The target was the protein component of ribonuclease P from Clostridia: MRYGVLCENHLYNKVFSARKKAGGKTVVVYYLKDLKANKLRKANPMKEKINRMGISVSKKNGGAVKRNRAKRIIREAYRQIESERPLKKGNLIVILAREGIGGAKMQDVKRDLFRSFERLELFL

The starting binder was a nanobody: QVQLVESGGALVQPGGSLRLSCAASGFISDYGIMRWYRQAPGKEREWVAYILAFLDRTSYEDSVKGRFTISRDDARNTVYLQMNSLKPEDTAVYYCAKDPDTEDYGDDLSWGQGTQVTVSS

Folding the sequences together gives this model.
């Protein structure tokens, strides 16, 4: 169980152009099919497709300490969900931290992410 | 329920410029993505640009990049699309759209009525 880190700003931009989203008080999830991952699999069938996941936080979420905490609890929630229930592969996934994350615990974020993944049909 | 009203559509010569406006009837959250779409006759409605104020992020469809600019004026509760170097291919009805405000799943955009842009010599 693993994911790649989404680093490219232009891919974040593309994911936010997607119409479908789901979220809760702590996070919002956007996703888009990763066409590059599909092309690489066709060129090398032995290569396993992976998801690429990125986390977006804003200065409105607070200072660096609060923003880093938000990133850490999102990563931990994502990791726990992925370990408990497999996700469809080959997607770009962006998780946007909302203002409600400031007072939230990792379990609150996990609940919002799990429900979001169900709504977006991202589970196998 | 926020209502959206587009204006500024006109007939313009190739190479010209127009500024479209989208006035919203109520508060629009910084988390609400505001979008422009367009629909040429006989074609599907296509995405043009979005602005996500919470992240200070804007993005554009490739064919308009460098020519169009989306912006937002919170004091006037209005989103703009500045269109420069217009081409006949930009002829379409332009629609303003807003993501739903719900915390749950949402793919039902709120749409304006549209404004006609015609680029012809």
């Amino acid at each position: 169980m693993r994911y790649g880190v989404l680093c490219e700003n232009h891919l974040y931009n593309k994911v936010f152009s997607a119409r479908k989203k789901a979220g809760g008080k702590t996070v919002v999830v956007y996703y888009l099919k990763d066409l590059k991952a599909n092309k690489l699999r066709k060129a090398n069938p032995m290569k396993e497709k992976i998801n690429r996941m990125g986390i977006s936080v804003s200065k409105k979420n607070g200072g660096a300490v609060k923003r880093n905490r938000a990133k850490r609890i999102i990563r931990e929630a994502y990791r726990q969900i992925e370990s408990e229930r497999p996700l469809k592969k080959g997607n770009l996934i962006v998780i946007l931290a909302r203002e409600g994350i400031g007072g939230a615990k990792m379990q609150d974020v996990k609940r919002d992410l799990f429900r979001s993944f169900e709504r977006l049909e991202l589970f196998l | 329920q926020v209502q959206l009203v587009e204006s500024g559509g006109a007939l313009v010569q190739p190479g010209g410029s127009l500024r479209l406006s989208c006035a919203a009837s109520g508060f629009i959250s910084d988390y609400g993505i505001m979008r422009w779409y367009r629909q040429a006759p006989g074609k599907e409605r296509e995405w043009v640009a979005y602005i996500l104020a919470f992240l200070d992020r804007t993005s554009y469809e490739d064919s308009v990049k460098g020519r169009f600019t989306i912006s937002r004026d919170d004091a006037r509760n209005t989103v703009y699309l500045q269109m420069n170097s217009l081409k006949p291919e930009d002829t379409a009805v332009y629609y303003c759209a807003k993501d739903p405000d719900t915390e749950d799943y949402g793919d039902d955009l709120s749409w304006g009525q549209g404004t006609q842009v015609t680029v012809s010599s």

The target site included a helix carrying N9, N13, F16 and S17, strands carrying V28, Y30 and L96, and the basic residues R19, K21, K59, K60, R98 and R119. All structures and effects on binding here are computed estimates, presumably sensible but never measured. Each candidate was made by mutating the best nanobody so far, called the reference, and was compared with it.

## Candidate 1: T102G

This mutation removed a CDR3 side chain whose contacts were unknown, since the starting nanobody could not be placed reliably on the target. Predicted affinity was lower. The candidate's placement was also uncertain, so no contact explained the loss.

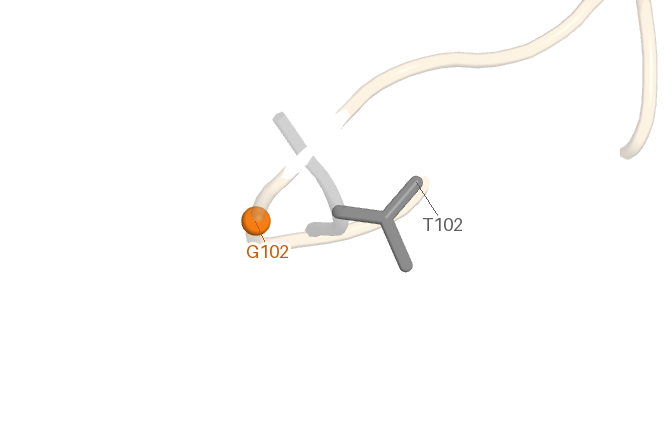
T102G is shown with the old side chain gray and the new residue orange; target residues, blue in close-ups, are too distant to appear. The close-ups each come from a single predicted structure, whose polar contacts are dashed; the description keeps to bonds found in a majority of the models.

## Candidate 2: Y31V

In CDR1, Y31, with no dependable contacts to inspect, became a smaller valine. Predicted affinity was essentially unchanged, and the reference stayed. V31 rested against target V28, L96 and R98, without an evident net benefit.

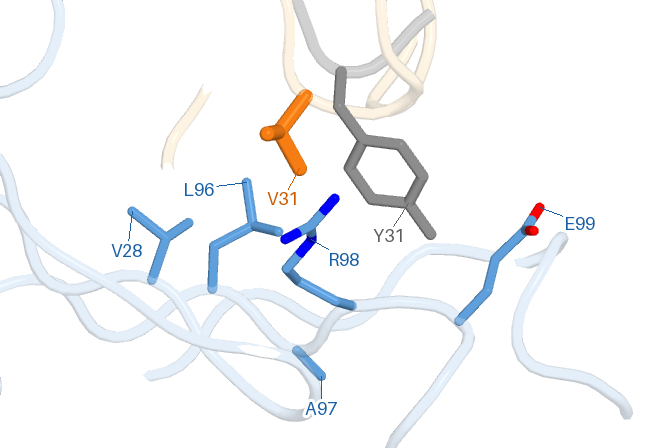
Y31V is shown near target V28, L96 and R98.

## Candidate 3: R57Y

Tyrosine replaced R57 in CDR2, whose partners were still unresolved. The mutation was predicted to be harmful. No reliable binding geometry emerged to show why.

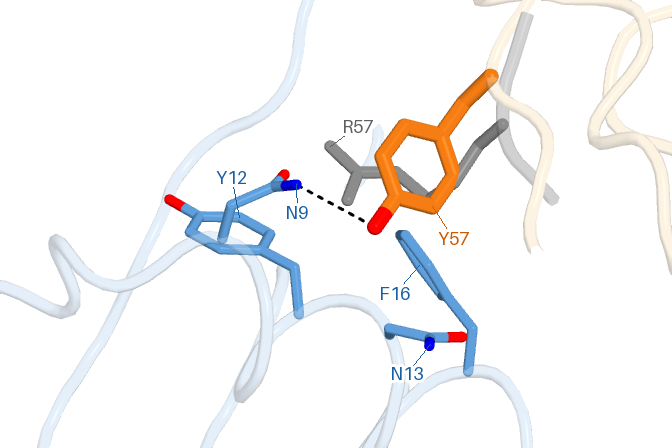
R57Y appears beside target N9, Y12, N13 and F16.

## Candidate 4: R57E

The same arginine became glutamate, reversing its charge. This candidate was predicted to bind more weakly. Its position remained uncertain, though the two substitutions together suggested a preference for arginine.

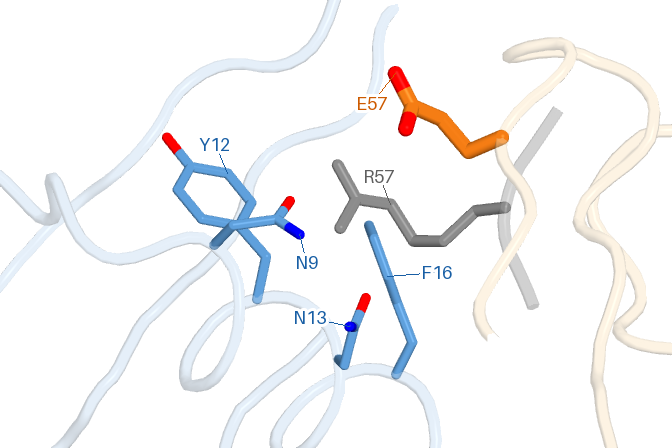
R57E appears beside target N9, Y12, N13 and F16.

## Candidate 5: Y31L

Leucine replaced Y31, whose contacts remained unknown. Predicted affinity fell. Without a trustworthy placement, it was unclear why leucine fared worse than the similarly hydrophobic valine.

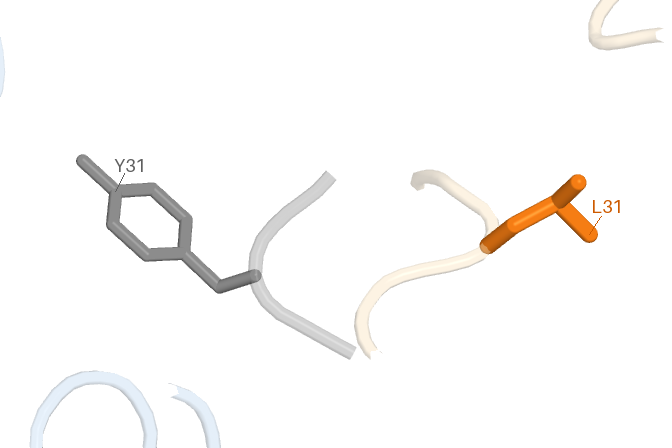
Y31L is shown with the old binder laid onto the new pose and no target residue in range.

## Candidate 6: F54A

CDR2 residue F54, also without defined partners, was trimmed to alanine. The candidate was predicted to bind more tightly and became the reference. The nanobody now had a credible placement, with the A54 backbone hydrogen-bonded to target S58. The bulky ring may have hindered the loop's approach.

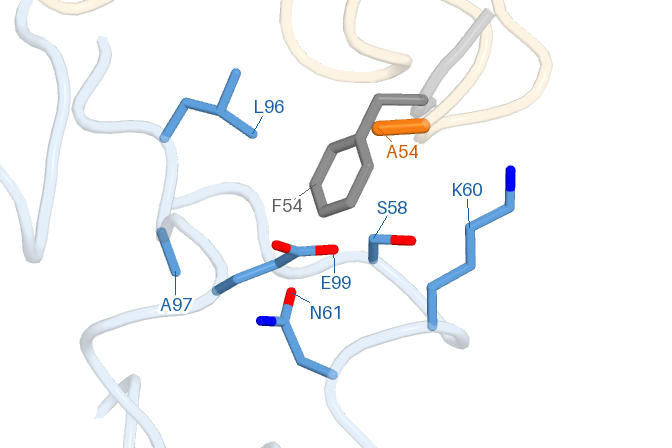
F54A is shown near target S58, K60, N61 and L96.

## Candidate 7: R57S

In the new reference, R57 hydrogen-bonded to target N9 and N13 and lay against F16. Shortening it to serine was predicted to be very harmful. The placement became uncertain again, suggesting that arginine's reach and hydrogen-bond donors anchored CDR2 to the helix.

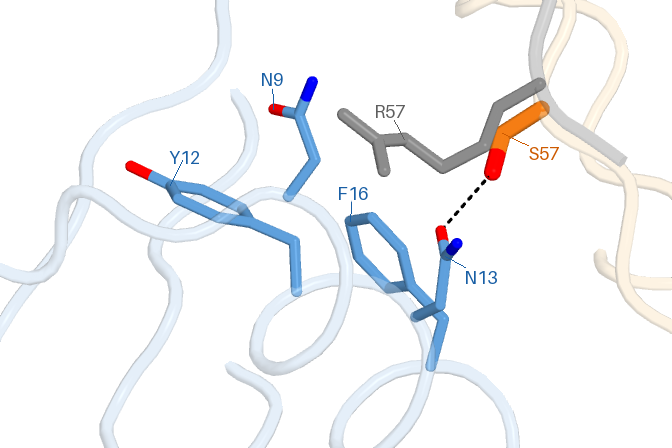
R57S appears beside target N9, Y12, N13 and F16.

## Candidate 8: Y50F

This mutation removed the hydroxyl from CDR2 residue Y50, which touched target N13, F16 and S17 and hydrogen-bonded to N13. Predicted affinity was higher, and F50 was carried forward. The ring kept its packing without the hydrogen bond, while the backbone of binder Y105 gained a bond to target R119. Perhaps the hydroxyl's bond had not repaid the cost of removing it from water.

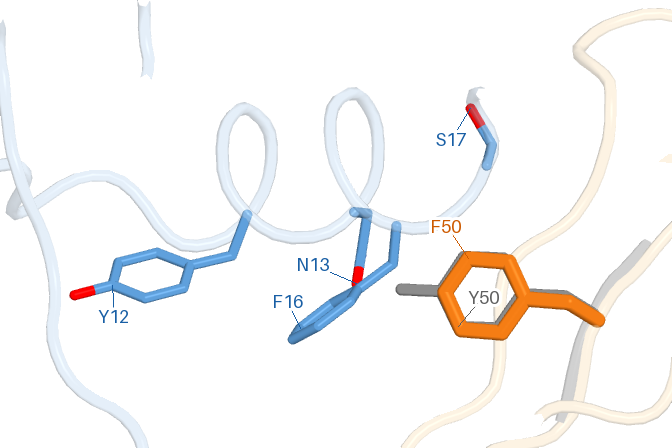
Y50F is shown with target Y12, N13, F16 and S17.

## Candidate 9: D56G and T102D

CDR2 residue D56, with no persistent target contact, became glycine. Aspartate replaced T102, which touched target G23, V28 and R98 and hydrogen-bonded to R98 and the G24 backbone. The pair was predicted to be harmful. D102 formed salt bridges with target K21 and R98 but lost the G23, G24 and V28 contacts. Either that loss or a looser CDR2 could have outweighed the new charge pairs.

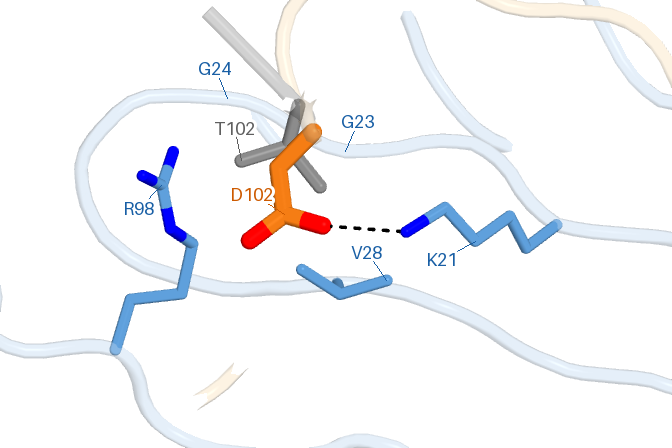
T102D is shown among target K21, G23, G24, V28 and R98.

## Candidate 10: Y31D and T102S

Aspartate replaced Y31, which hydrogen-bonded to target N61 and leaned on R98 and E99. Serine replaced T102, then contacting target G23, G24, V28 and R98. Predicted affinity rose, making this the reference.

D31 formed a salt bridge with target R98, which was also the only partner S102 retained. Binder A54 exchanged its hydrogen bond to target S58 for one to the K59 backbone. Charge pairing plausibly helped, but this comparison alone could not divide the credit.

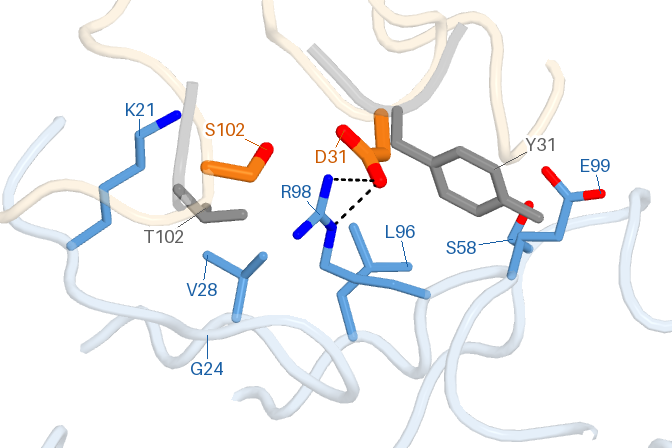
Y31D and T102S are shown with target K21, G24, V28, R98 and E99.

## Candidate 11: S102G

S102, resting against target R98, was reduced to glycine. The candidate was predicted to bind much more weakly. G102 made a backbone hydrogen bond to R98, and CDR3 gained other contacts, but binder A54 lost its hold on target S58 and K59. Glycine had now fared worse than both threonine and serine, possibly because it made the loop too flexible.

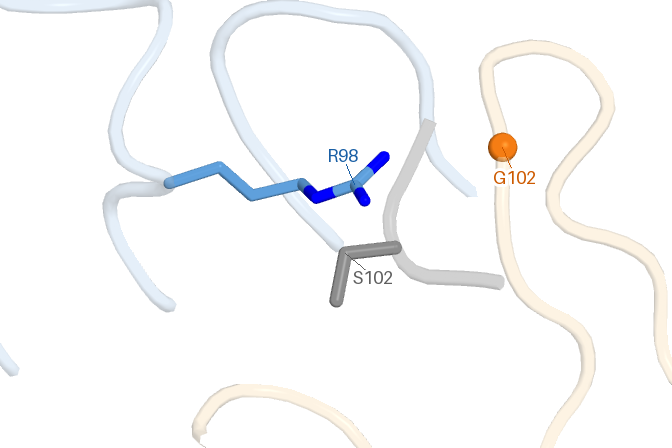
S102G is shown near target R98, with the old binder laid onto the new pose.

## Candidate 12: D31Y

D31, the salt-bridge partner of target R98, reverted to tyrosine while S102 stayed. Predicted affinity was lower. Y31 regained its contacts with target N61 and E99, but the salt bridge vanished, as did the bond from binder A54 to target K59. This isolated a benefit of aspartate, probably from complementing R98, and left the value of T102S alone unsettled.

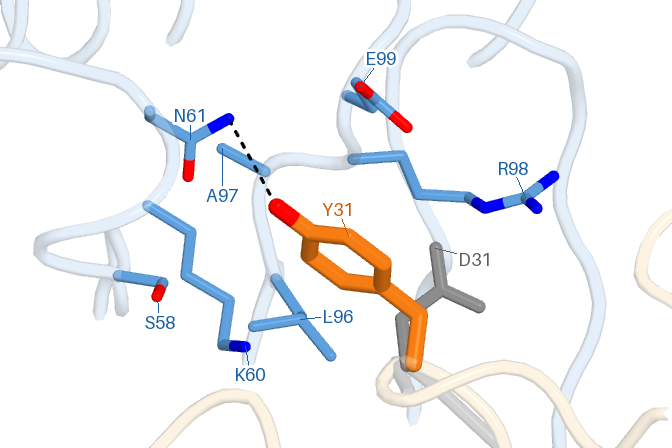
D31Y appears near target N61, R98 and E99.

## Candidate 13: I33P

Proline replaced CDR1 residue I33, which sat against the target's F16 and Y30 rings. Predicted affinity dropped sharply. P33 reached only Y30. Lost hydrophobic packing was a likely cause, although proline may also have strained the backbone.

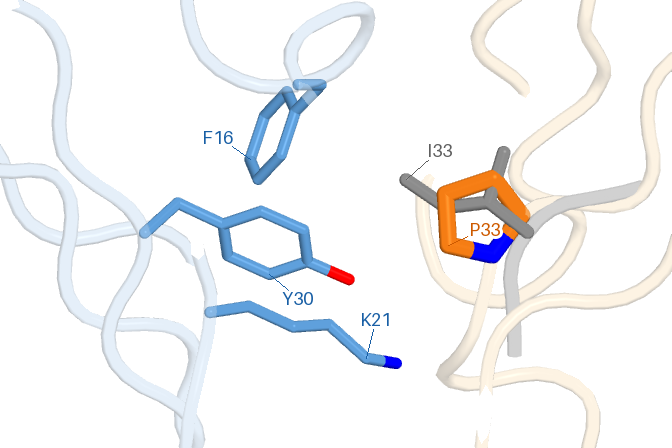
I33P is shown with target F16, K21 and Y30.

## Candidate 14: R57F and E103Y

Two charged residues became aromatic. R57 had contacted target N9, N13 and F16, while E103 in CDR3 had touched target G24 and K25 and formed a salt bridge with R98. Together the mutations were predicted to be very harmful. F57 lay against target Y12, N13 and F16 without arginine's hydrogen bonds, and Y103 merely grazed the surface. Lost polar interactions at either position could have been responsible.

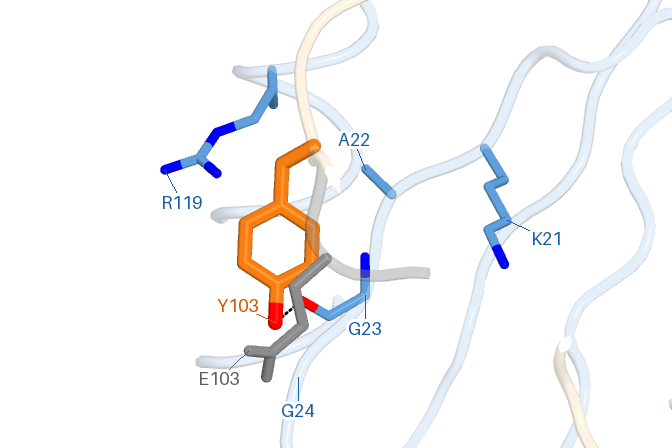
E103Y is shown near target K21, G23, G24 and R119, with the old binder laid onto the new pose.

## Candidate 15: F50L

F50, covering target N13, F16 and S17, became leucine. Much weaker binding was predicted. L50 retained F16 and S17 but lost N13, suggesting that a broad, flat ring fitted this helix better than a branched side chain.

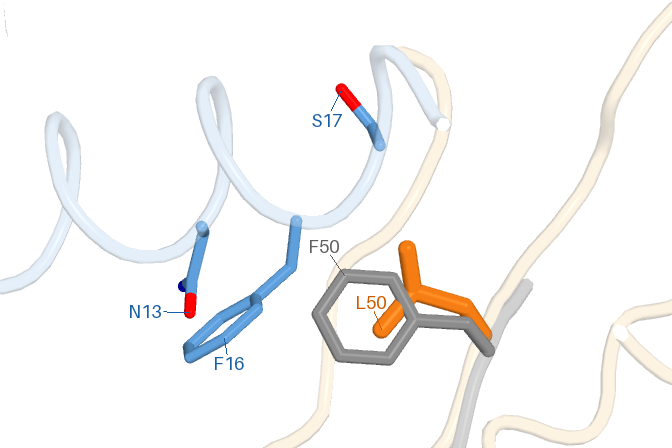
F50L appears beside target N13, F16 and S17.

## Candidate 16: P100D

Aspartate replaced CDR3 residue P100, whose backbone hydrogen-bonded to target K21. Predicted affinity was far lower. D100 kept that bond and added no salt bridge, so its own contacts did not explain the result. Proline may have held the loop in shape, since binder Y105 lost contact with target A22.

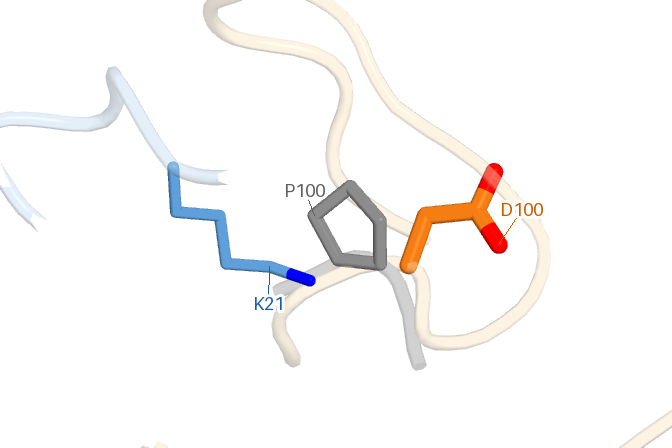
P100D is shown beside target K21.

## Candidate 17: D56G

D56, which in this reference formed a salt bridge with target K59, became glycine. The candidate was predicted to bind far more weakly. G56 had no lasting target contact, and binder A54 lost its backbone bond to K59. The aspartate probably both supplied charge attraction and steadied CDR2.

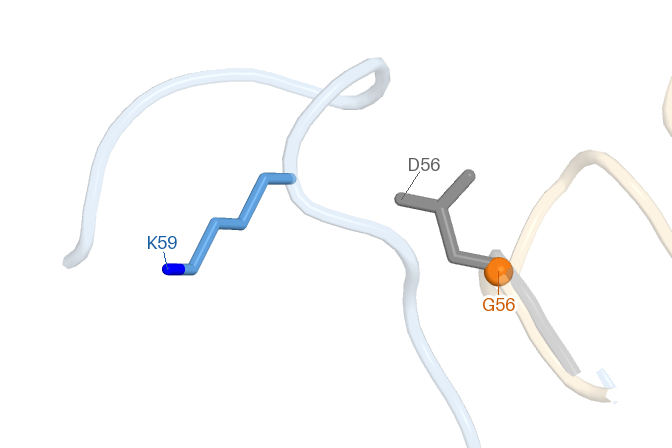
D56G is shown beside target K59.

## The resulting design

Candidate 10 was the best overall. Carrying Y31D, Y50F, F54A and T102S, it was predicted to bind far more tightly than the start, with a confidently modelled interface.

Its sequence was: QVQLVESGGALVQPGGSLRLSCAASGFISDDGIMRWYRQAPGKEREWVAFILAALDRTSYEDSVKGRFTISRDDARNTVYLQMNSLKPEDTAVYYCAKDPDSEDYGDDLSWGQGTQVTVSS

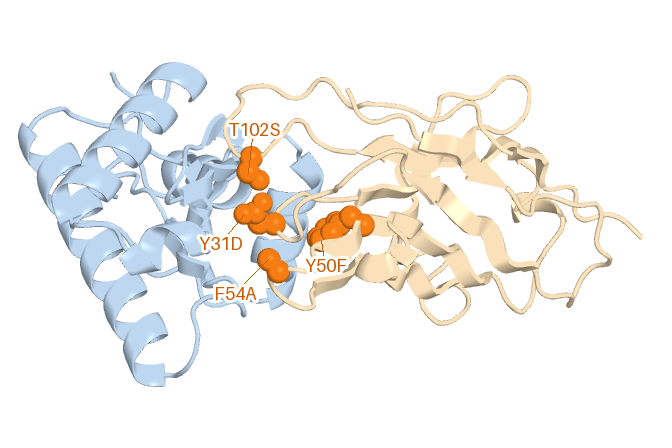
The whole complex is shown with the target pale blue, the binder pale orange and side chains differing from the start as orange spheres.

Against the target's helix, the predictions favored arginine at binder position 57 for hydrogen bonds to N9 and N13, with phenylalanine at 50 and isoleucine at 33 packing around target F16. They also favored a small residue at 54, near the target backbone, and aspartates at 31 and 56, opposite target R98 and K59. Binder D30, D99 and E103 supplied further salt bridges, and L55 and Y105 added packing, although none was tested alone.

In CDR3, the predictions favored proline at 100 and a small hydroxyl-bearing residue at 102. They disfavored glycine at 56 or 102, proline at 33, leucine at 50 and every tested replacement for R57. Even on this basic surface, added negative charge was predicted to help only where it suited the local structure.